# A helical minibinder against Hymenobacter acyl carrier protein

The binder covered a mostly helical surface of acyl carrier protein from Hymenobacter. Exposed isoleucine and methionine side chains lay in the middle, bordered by acidic residues, with a histidine and several arginines at one end.

Target sequence: MEQLIQFQVERMLRRKRRNTALQLQPTSRLVHDIGLDSIDLIELTMNLEHRFHIEIPDAELEQLRTVQDVLDCVDTHLSASHPY

Starting binder (93 residues): MSRTERQVKRYLEWFERRVENEIKKIIAKQKTRKEAQVLGKKLFKHFEEKLYSLLDSIIETDGIDDEEMKRRLTNIADVIADRMEEKVKKIAN

Predicted structure:
């Protein structure tokens, strides 16, 4: 389950950089390491909201810094939809 | 307009709203009108690229294979892109 989320997020990030060989680590920074700007981040999160049927508040969106932050954010919202 | 078109249109308009707000923040930091206008044009082109990228992602995720539906969804994105170009010109004016 968690690995499937990670696969989808990494696929989205590689597609946006047009680099399927991009080496991504949980600690990779979305802006500094991957090179996403604020418009890229909006698109990424809206893709995730659509794919996973979740809603990410704008305040939480603004605090995402790393790949792990994105994974944690998605997992938290999926867990909140199904608390058990 | 079909249910699919309405749902996608609403979603793309949500993207437009979020990006419009971000462009306003970025442009507000510029010191001159010329710098704002140059940057605004670059930001619009980036929005345009990402708008169609988001649409392509939705089409893939939802398994939309009908070519007529894809054309209709693209037309919706075209309208949104044209609208945003005018909004950015006003923001940078």

Every complex structure was predicted, and effects on binding were inferred from how those interfaces scored, not measured. The binder met the target with helices 1 and 2. Each round mutated the parent, meaning the best binder so far.

## 1. p.Glu60Phe

The p.Glu60Phe variant scored far below the starting design. On binder helix 2, Glu60 had formed salt bridges with target Arg11 and Arg15. Phenylalanine could not supply that negative charge, which may be why no reliable complex was predicted.

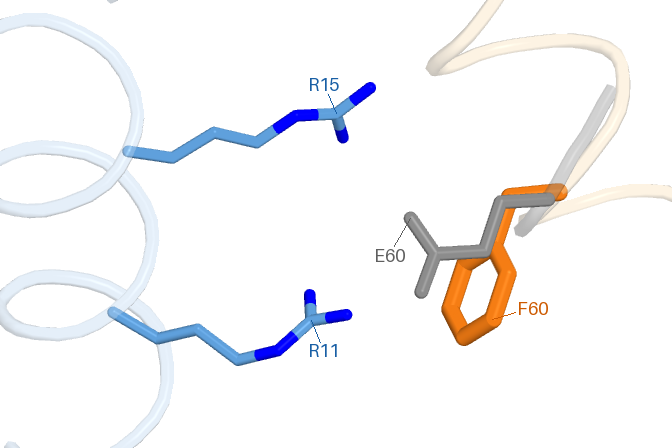
Close-up of p.Glu60Phe laid onto the parent's pose, with the old side chain in gray, the new one in orange, and target Arg11 and Arg15 in blue. These views use one predicted model apiece and draw its polar contacts as dashes; the discussion ignores those that don't recur across predictions.

## 2. p.Leu54Lys

With p.Leu54Lys, the design ranked far worse. Leu54 on binder helix 2 had rested against target Met46 and Asn47, and the variant could not be placed with confidence. Burying a charge beside the methionine was probably costly.

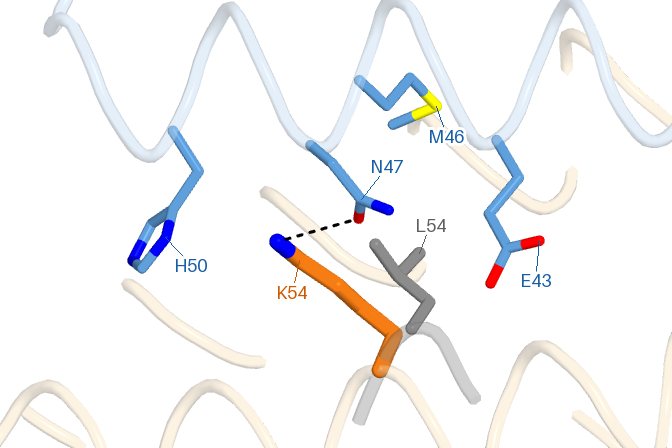
The p.Leu54Lys site with target Glu43, Met46, Asn47 and His50.

## 3. p.Phe15Asn and p.Lys50Asp

Together, p.Phe15Asn and p.Lys50Asp scored far below the parent. Binder Phe15, on helix 1, had covered target Ile42, Glu43 and Met46. Binder Lys50, on helix 2, had touched target Ile39 and formed salt bridges with Asp40 and Glu43. The predicted binding mode became uncertain. Aspartate would be expected to repel those acids, but this round did not separate the mutations.

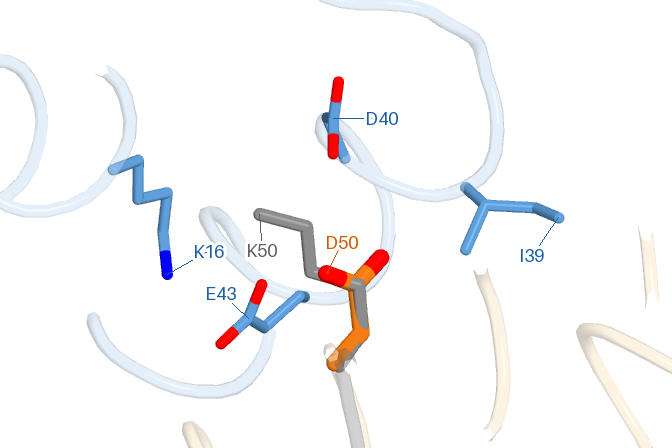
The p.Lys50Asp mutation overlaid on the parent's pose, near target Lys16, Ile39, Asp40 and Glu43.

## 4. p.Phe15Gln

On its own, p.Phe15Gln ranked far worse than the parent. A flexible polar amide replaced the ring over target Ile42 and Met46, and no dependable pose emerged. Glutamine may have been poorly suited to this largely nonpolar patch.

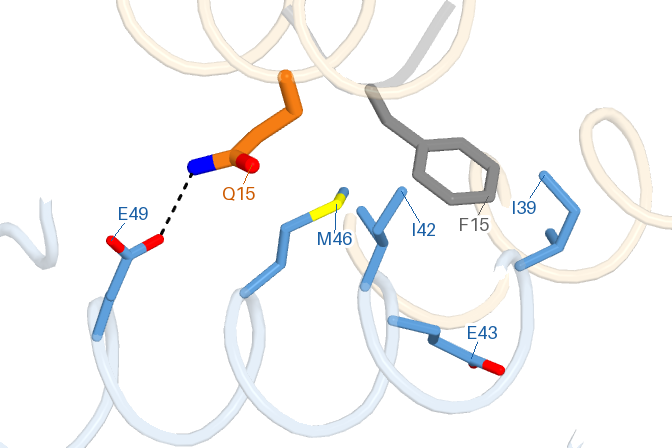
The p.Phe15Gln site with target Ile42, Glu43 and Met46.

## 5. p.Ser57Phe

The p.Ser57Phe variant scored above the starting design and became the parent. Ser57 on binder helix 2 had hydrogen-bonded to target Arg15, whereas phenylalanine lay against target Met12, Asn47 and His50. The broader packing apparently outweighed losing both that bond and the contact of binder Leu54 with target Asn47.

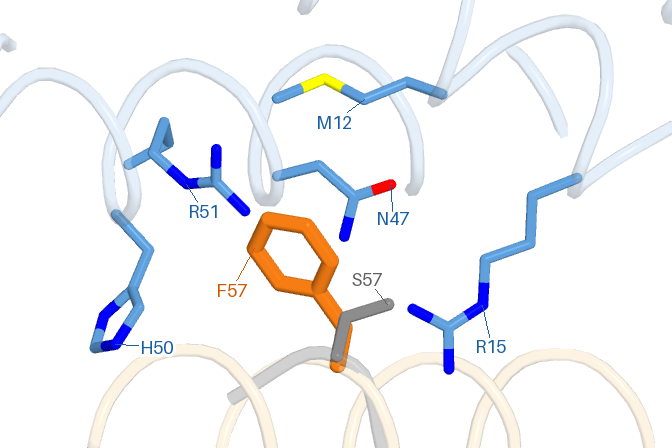
The p.Ser57Phe mutation among target Met12, Arg15, Asn47 and His50.

## 6. p.Arg18Lys and p.Phe57Glu

Combining p.Arg18Lys with p.Phe57Glu gave a design that ranked worse. On binder helix 1, Lys18 kept arginine's contact with target Ile42 and salt bridge to Asp58, but lost its links to target Glu49 and the Ile56 backbone. Binder Glu57 paired with target Arg11, Arg15 and Arg51 while giving up Met12 and His50. The new salt bridges seemingly did not repay the losses, though either mutation could have been responsible.

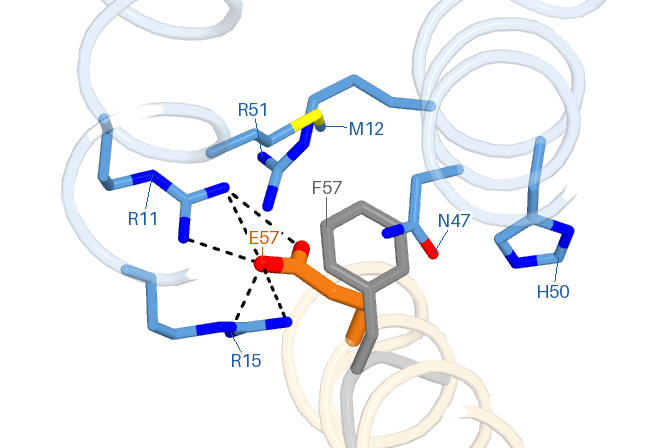
The p.Phe57Glu site with target Arg11, Met12, Arg15, His50 and Arg51.

## 7. p.Arg18Trp and p.Ile23Leu

This round paired p.Arg18Trp with p.Ile23Leu and scored far below the parent. The complex was not confidently predicted. Binder Ile23, on helix 1, had made no consistent target contact, so losing arginine's salt bridges to target Glu49 and Asp58 was the likelier cause, though it was not isolated.

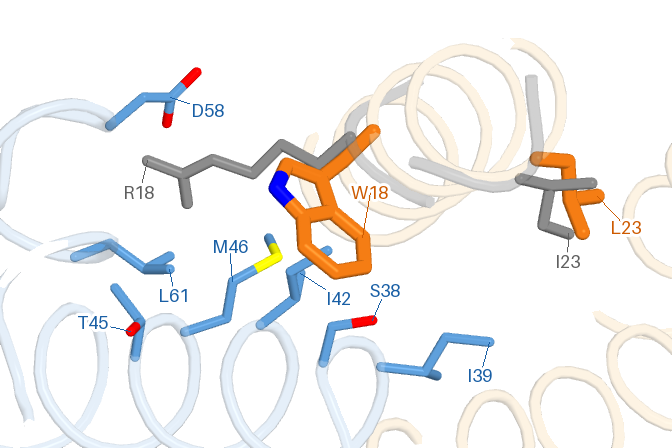
Both p.Arg18Trp and p.Ile23Leu laid onto the parent's pose, with target Ser38, Ile42, Met46 and Asp58.

## 8. p.Arg18Val and p.His46Trp

The variant carrying p.Arg18Val and p.His46Trp ranked far worse. His46 on binder helix 2 had hydrogen-bonded to target Asp37 and Asp40 and touched Ile39. Tryptophan may have crowded that site, while valine lacked arginine's reach and charge. Either could explain why the binder found no convincing placement.

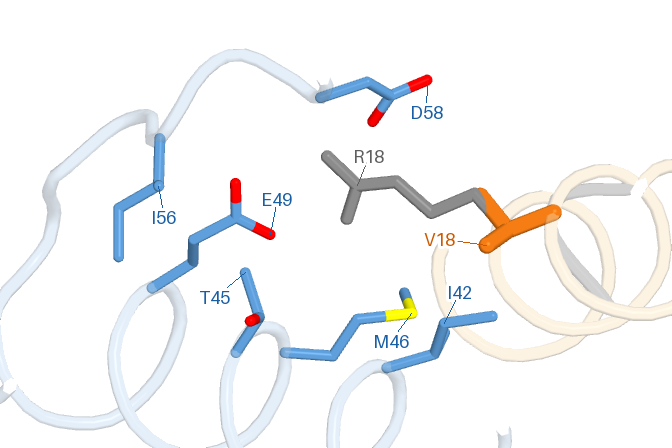
The p.Arg18Val mutation on the parent's pose, beside target Ile42, Glu49, Ile56 and Asp58.

## 9. p.Phe15Ala and p.Ile58Val

With p.Phe15Ala and p.Ile58Val, the design scored about level with the parent, which was retained. Binder Ala15 still touched target Met46 but no longer reached Ile42 or Glu43. On binder helix 2, Val58 kept isoleucine's contact with target His50. The ring at position 15 thus appeared dispensable in this background.

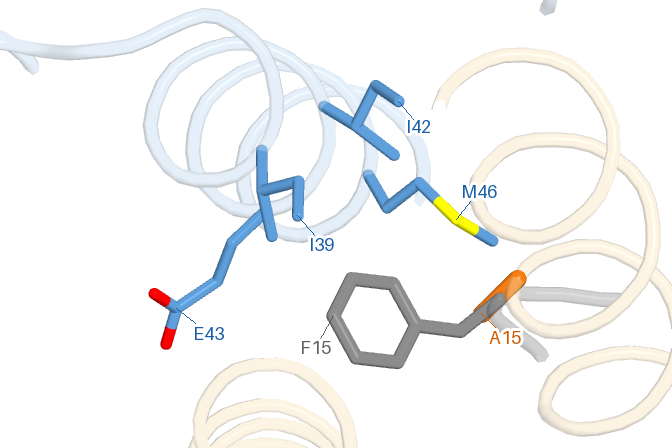
The p.Phe15Ala site with target Ile39, Ile42, Glu43 and Met46.

## 10. p.Arg18Lys and p.Asp62His

Pairing p.Arg18Lys with p.Asp62His put the score far below the parent's. Asp62 on binder helix 2 had hydrogen-bonded to target His50, and the variant had no trustworthy pose. Both designs with lysine at binder position 18 had now fallen behind, but each carried another mutation, leaving lysine's share unclear.

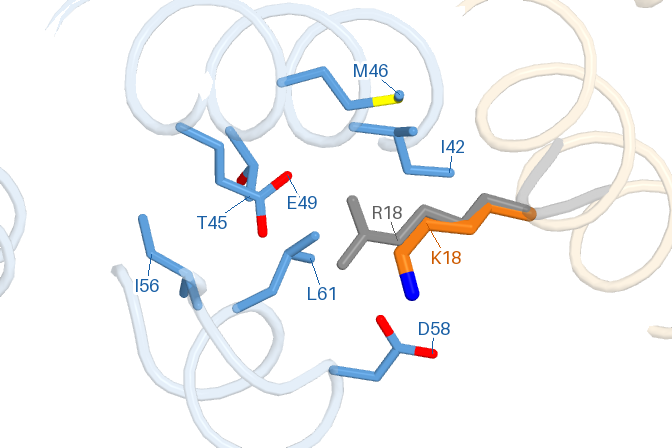
The p.Arg18Lys mutation superimposed on the parent's pose, with target Ile42, Glu49, Ile56 and Asp58.

## 11. p.Tyr11Gln and p.Ile58Leu

The combination of p.Tyr11Gln and p.Ile58Leu ranked about the same and was not kept. On binder helix 1, Gln11 stayed against target Met46 but lost tyrosine's hydrogen bond to that residue's backbone and its contact with target His50. Binder Leu58 still met that histidine, suggesting that several aliphatic shapes could serve there.

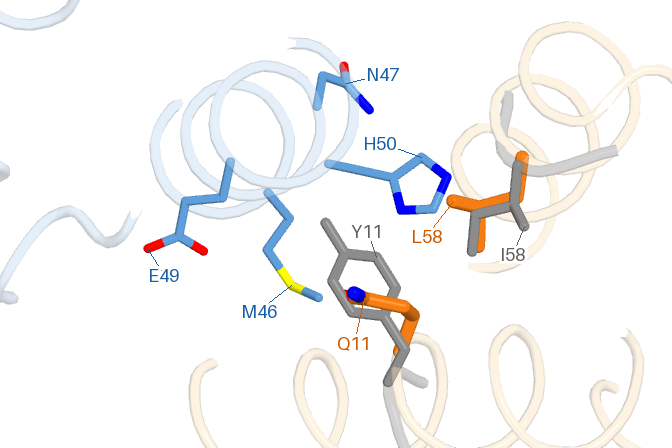
The p.Tyr11Gln and p.Ile58Leu sites around target Met46 and His50.

## 12. p.Glu60Lys

The charge reversal p.Glu60Lys ranked far worse. It put a positive side chain where glutamate had paired with target Arg11 and Arg15, and the predicted docking became unreliable. Taken with round 1, this pointed to a need for negative charge here.

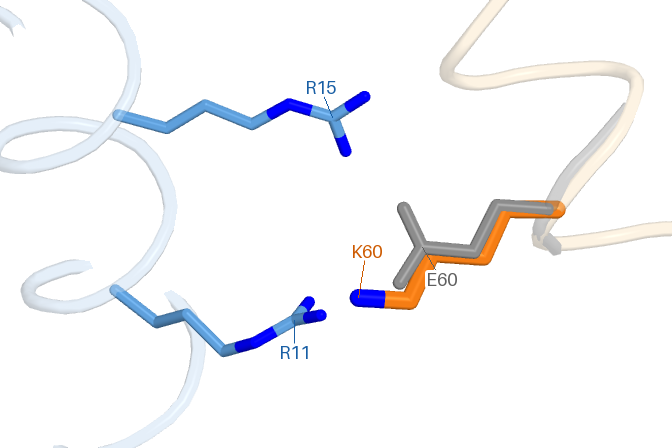
The p.Glu60Lys mutation laid onto the parent's pose, next to target Arg11 and Arg15.

## 13. p.Ile26Gln and p.Thr61Leu

Introduced together, p.Ile26Gln and p.Thr61Leu ranked better, and both were carried forward. On binder helix 1, Ile26 had only grazed target Ser38, whereas glutamine hydrogen-bonded to it. On binder helix 2, Leu61 extended threonine's packing against target His50 to Arg51. The polar bond, the larger nonpolar surface or both may have helped.

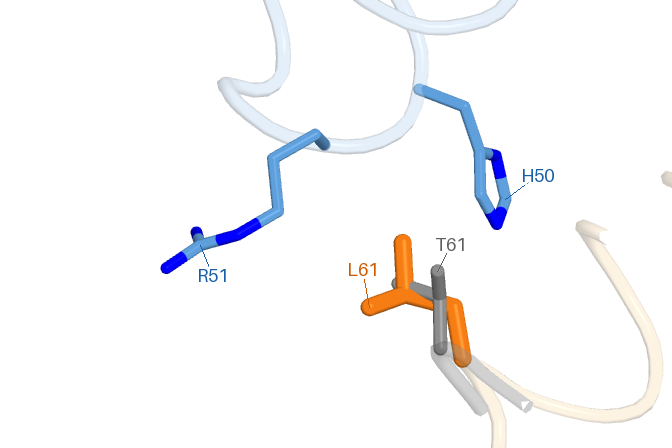
The p.Thr61Leu site with target His50 and Arg51.

## 14. p.Trp14Lys

The p.Trp14Lys variant scored above the parent and replaced it. Trp14 on binder helix 1 had leaned on target Met46. Lysine preserved that contact and added a salt bridge to target Glu49, while binder Arg17 gained one to target Asp58. A hydrocarbon stem with a charged tip plausibly suited this border between nonpolar and acidic surface.

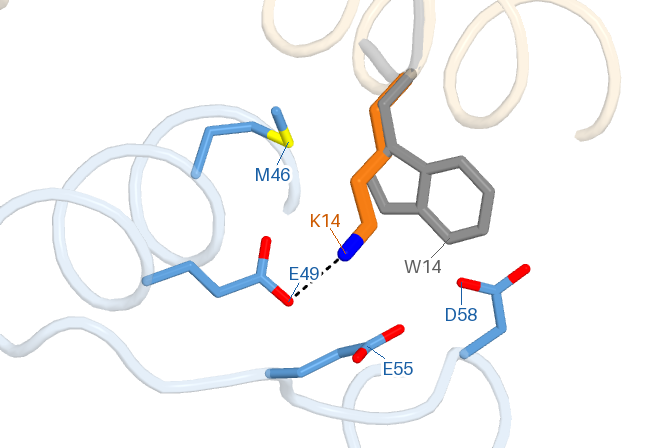
The p.Trp14Lys mutation near target Met46, Glu49, Glu55 and Asp58.

## 15. p.Arg18Met

By itself, p.Arg18Met scored far below the parent. Binder Arg18 had formed salt bridges with target Glu49 and Asp58, hydrogen-bonded to the Ile56 backbone, and touched target Ile42, Met46 and Leu61. Methionine retained only the Ile42 contact. This round isolated the position and suggested that arginine's polar network was central to predicted binding.

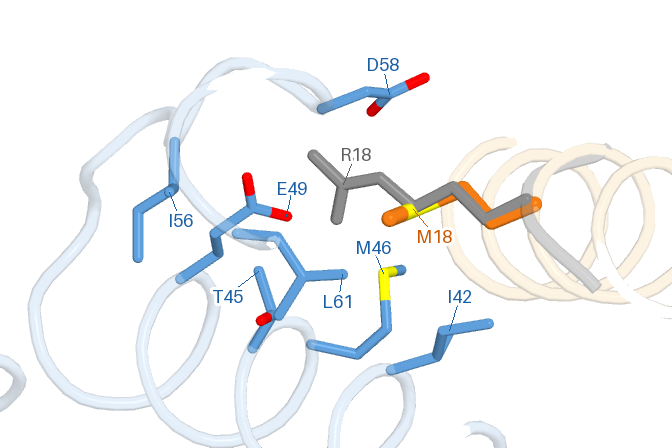
The p.Arg18Met site with target Ile42, Met46, Glu49, Ile56 and Asp58.

## 16. p.Tyr11Asn

After p.Tyr11Asn, the ranking was essentially unchanged and the parent stayed. Asparagine traded tyrosine's packing and its bond to the target Met46 backbone for a hydrogen bond to target His50. As in round 11, a smaller amide seemed adequate.

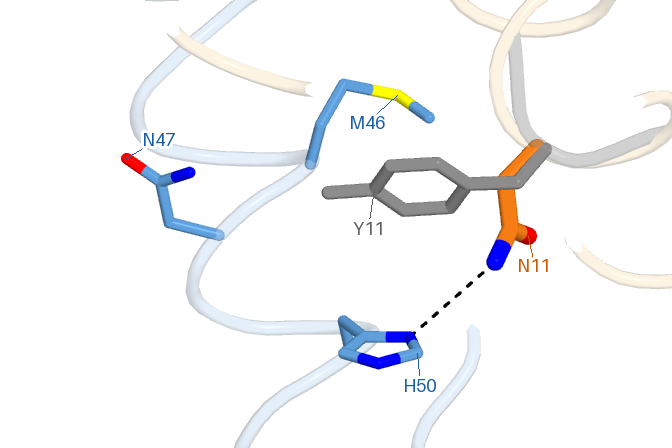
The p.Tyr11Asn mutation beside target Met46, Asn47 and His50.

## 17. p.Phe15His

The p.Phe15His variant scored roughly even with the parent and was not adopted. Like alanine, histidine touched target Met46 but not Ile42 or Glu43. The contacts did not explain why these were tolerated when glutamine was not, although glutamine was tried in an earlier parent.

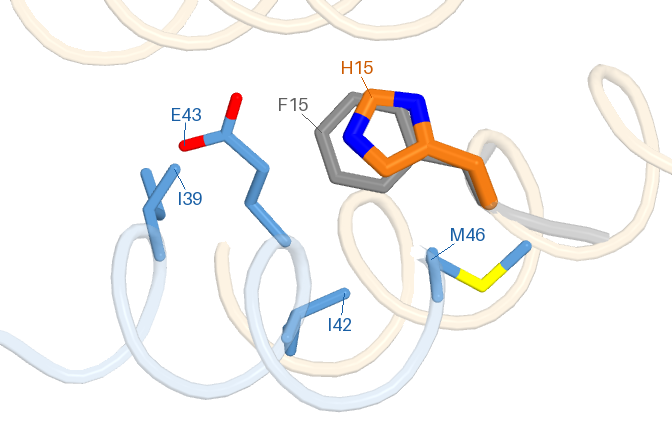
The p.Phe15His site with target Ile39, Ile42, Glu43 and Met46.

## The final design

The best design came from round 14 and carried p.Trp14Lys, p.Ile26Gln, p.Ser57Phe and p.Thr61Leu. It ranked far better than the start, with a confidently predicted interface.

Final sequence: MSRTERQVKRYLEKFERRVENEIKKQIAKQKTRKEAQVLGKKLFKHFEEKLYSLLDFIIELDGIDDEEMKRRLTNIADVIADRMEEKVKKIAN

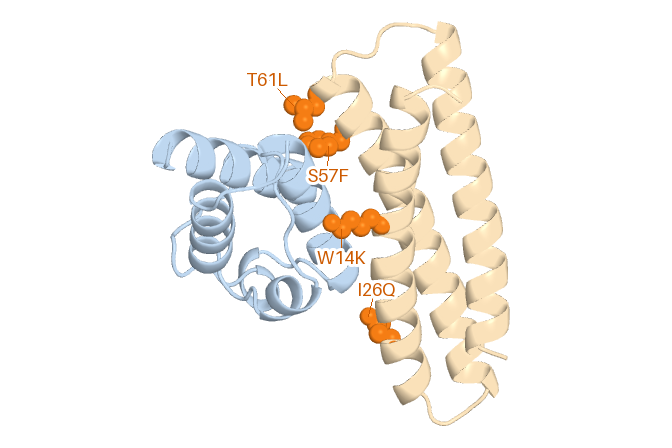
The whole final complex, with the target pale blue, the binder pale orange and side chains that differ from the start as orange spheres.

## What this target wants from a binder

The predictions favored a nonpolar center flanked by complementary charges. The best-supported binder residues were Arg18, facing target Glu49 and Asp58; Glu60, facing target Arg15; and Leu54, against target Met46. They also favored lysine at binder position 14 and phenylalanine at 57, the latter covering target Met12, Asn47 and His50. Binder Gln26 and Leu61 were supported only as a pair. Binder His46, Lys50 and Asp62 made polar contacts that seemed worth keeping, though none was tested alone.

Binder position 11 tolerated amides, 58 accepted other aliphatic residues in paired mutations, and 15 allowed alanine or histidine in later parents. The predictions disfavored replacing binder Arg18, removing the negative charge at 60, burying lysine at 54 and, at least in the starting design, placing glutamine at 15.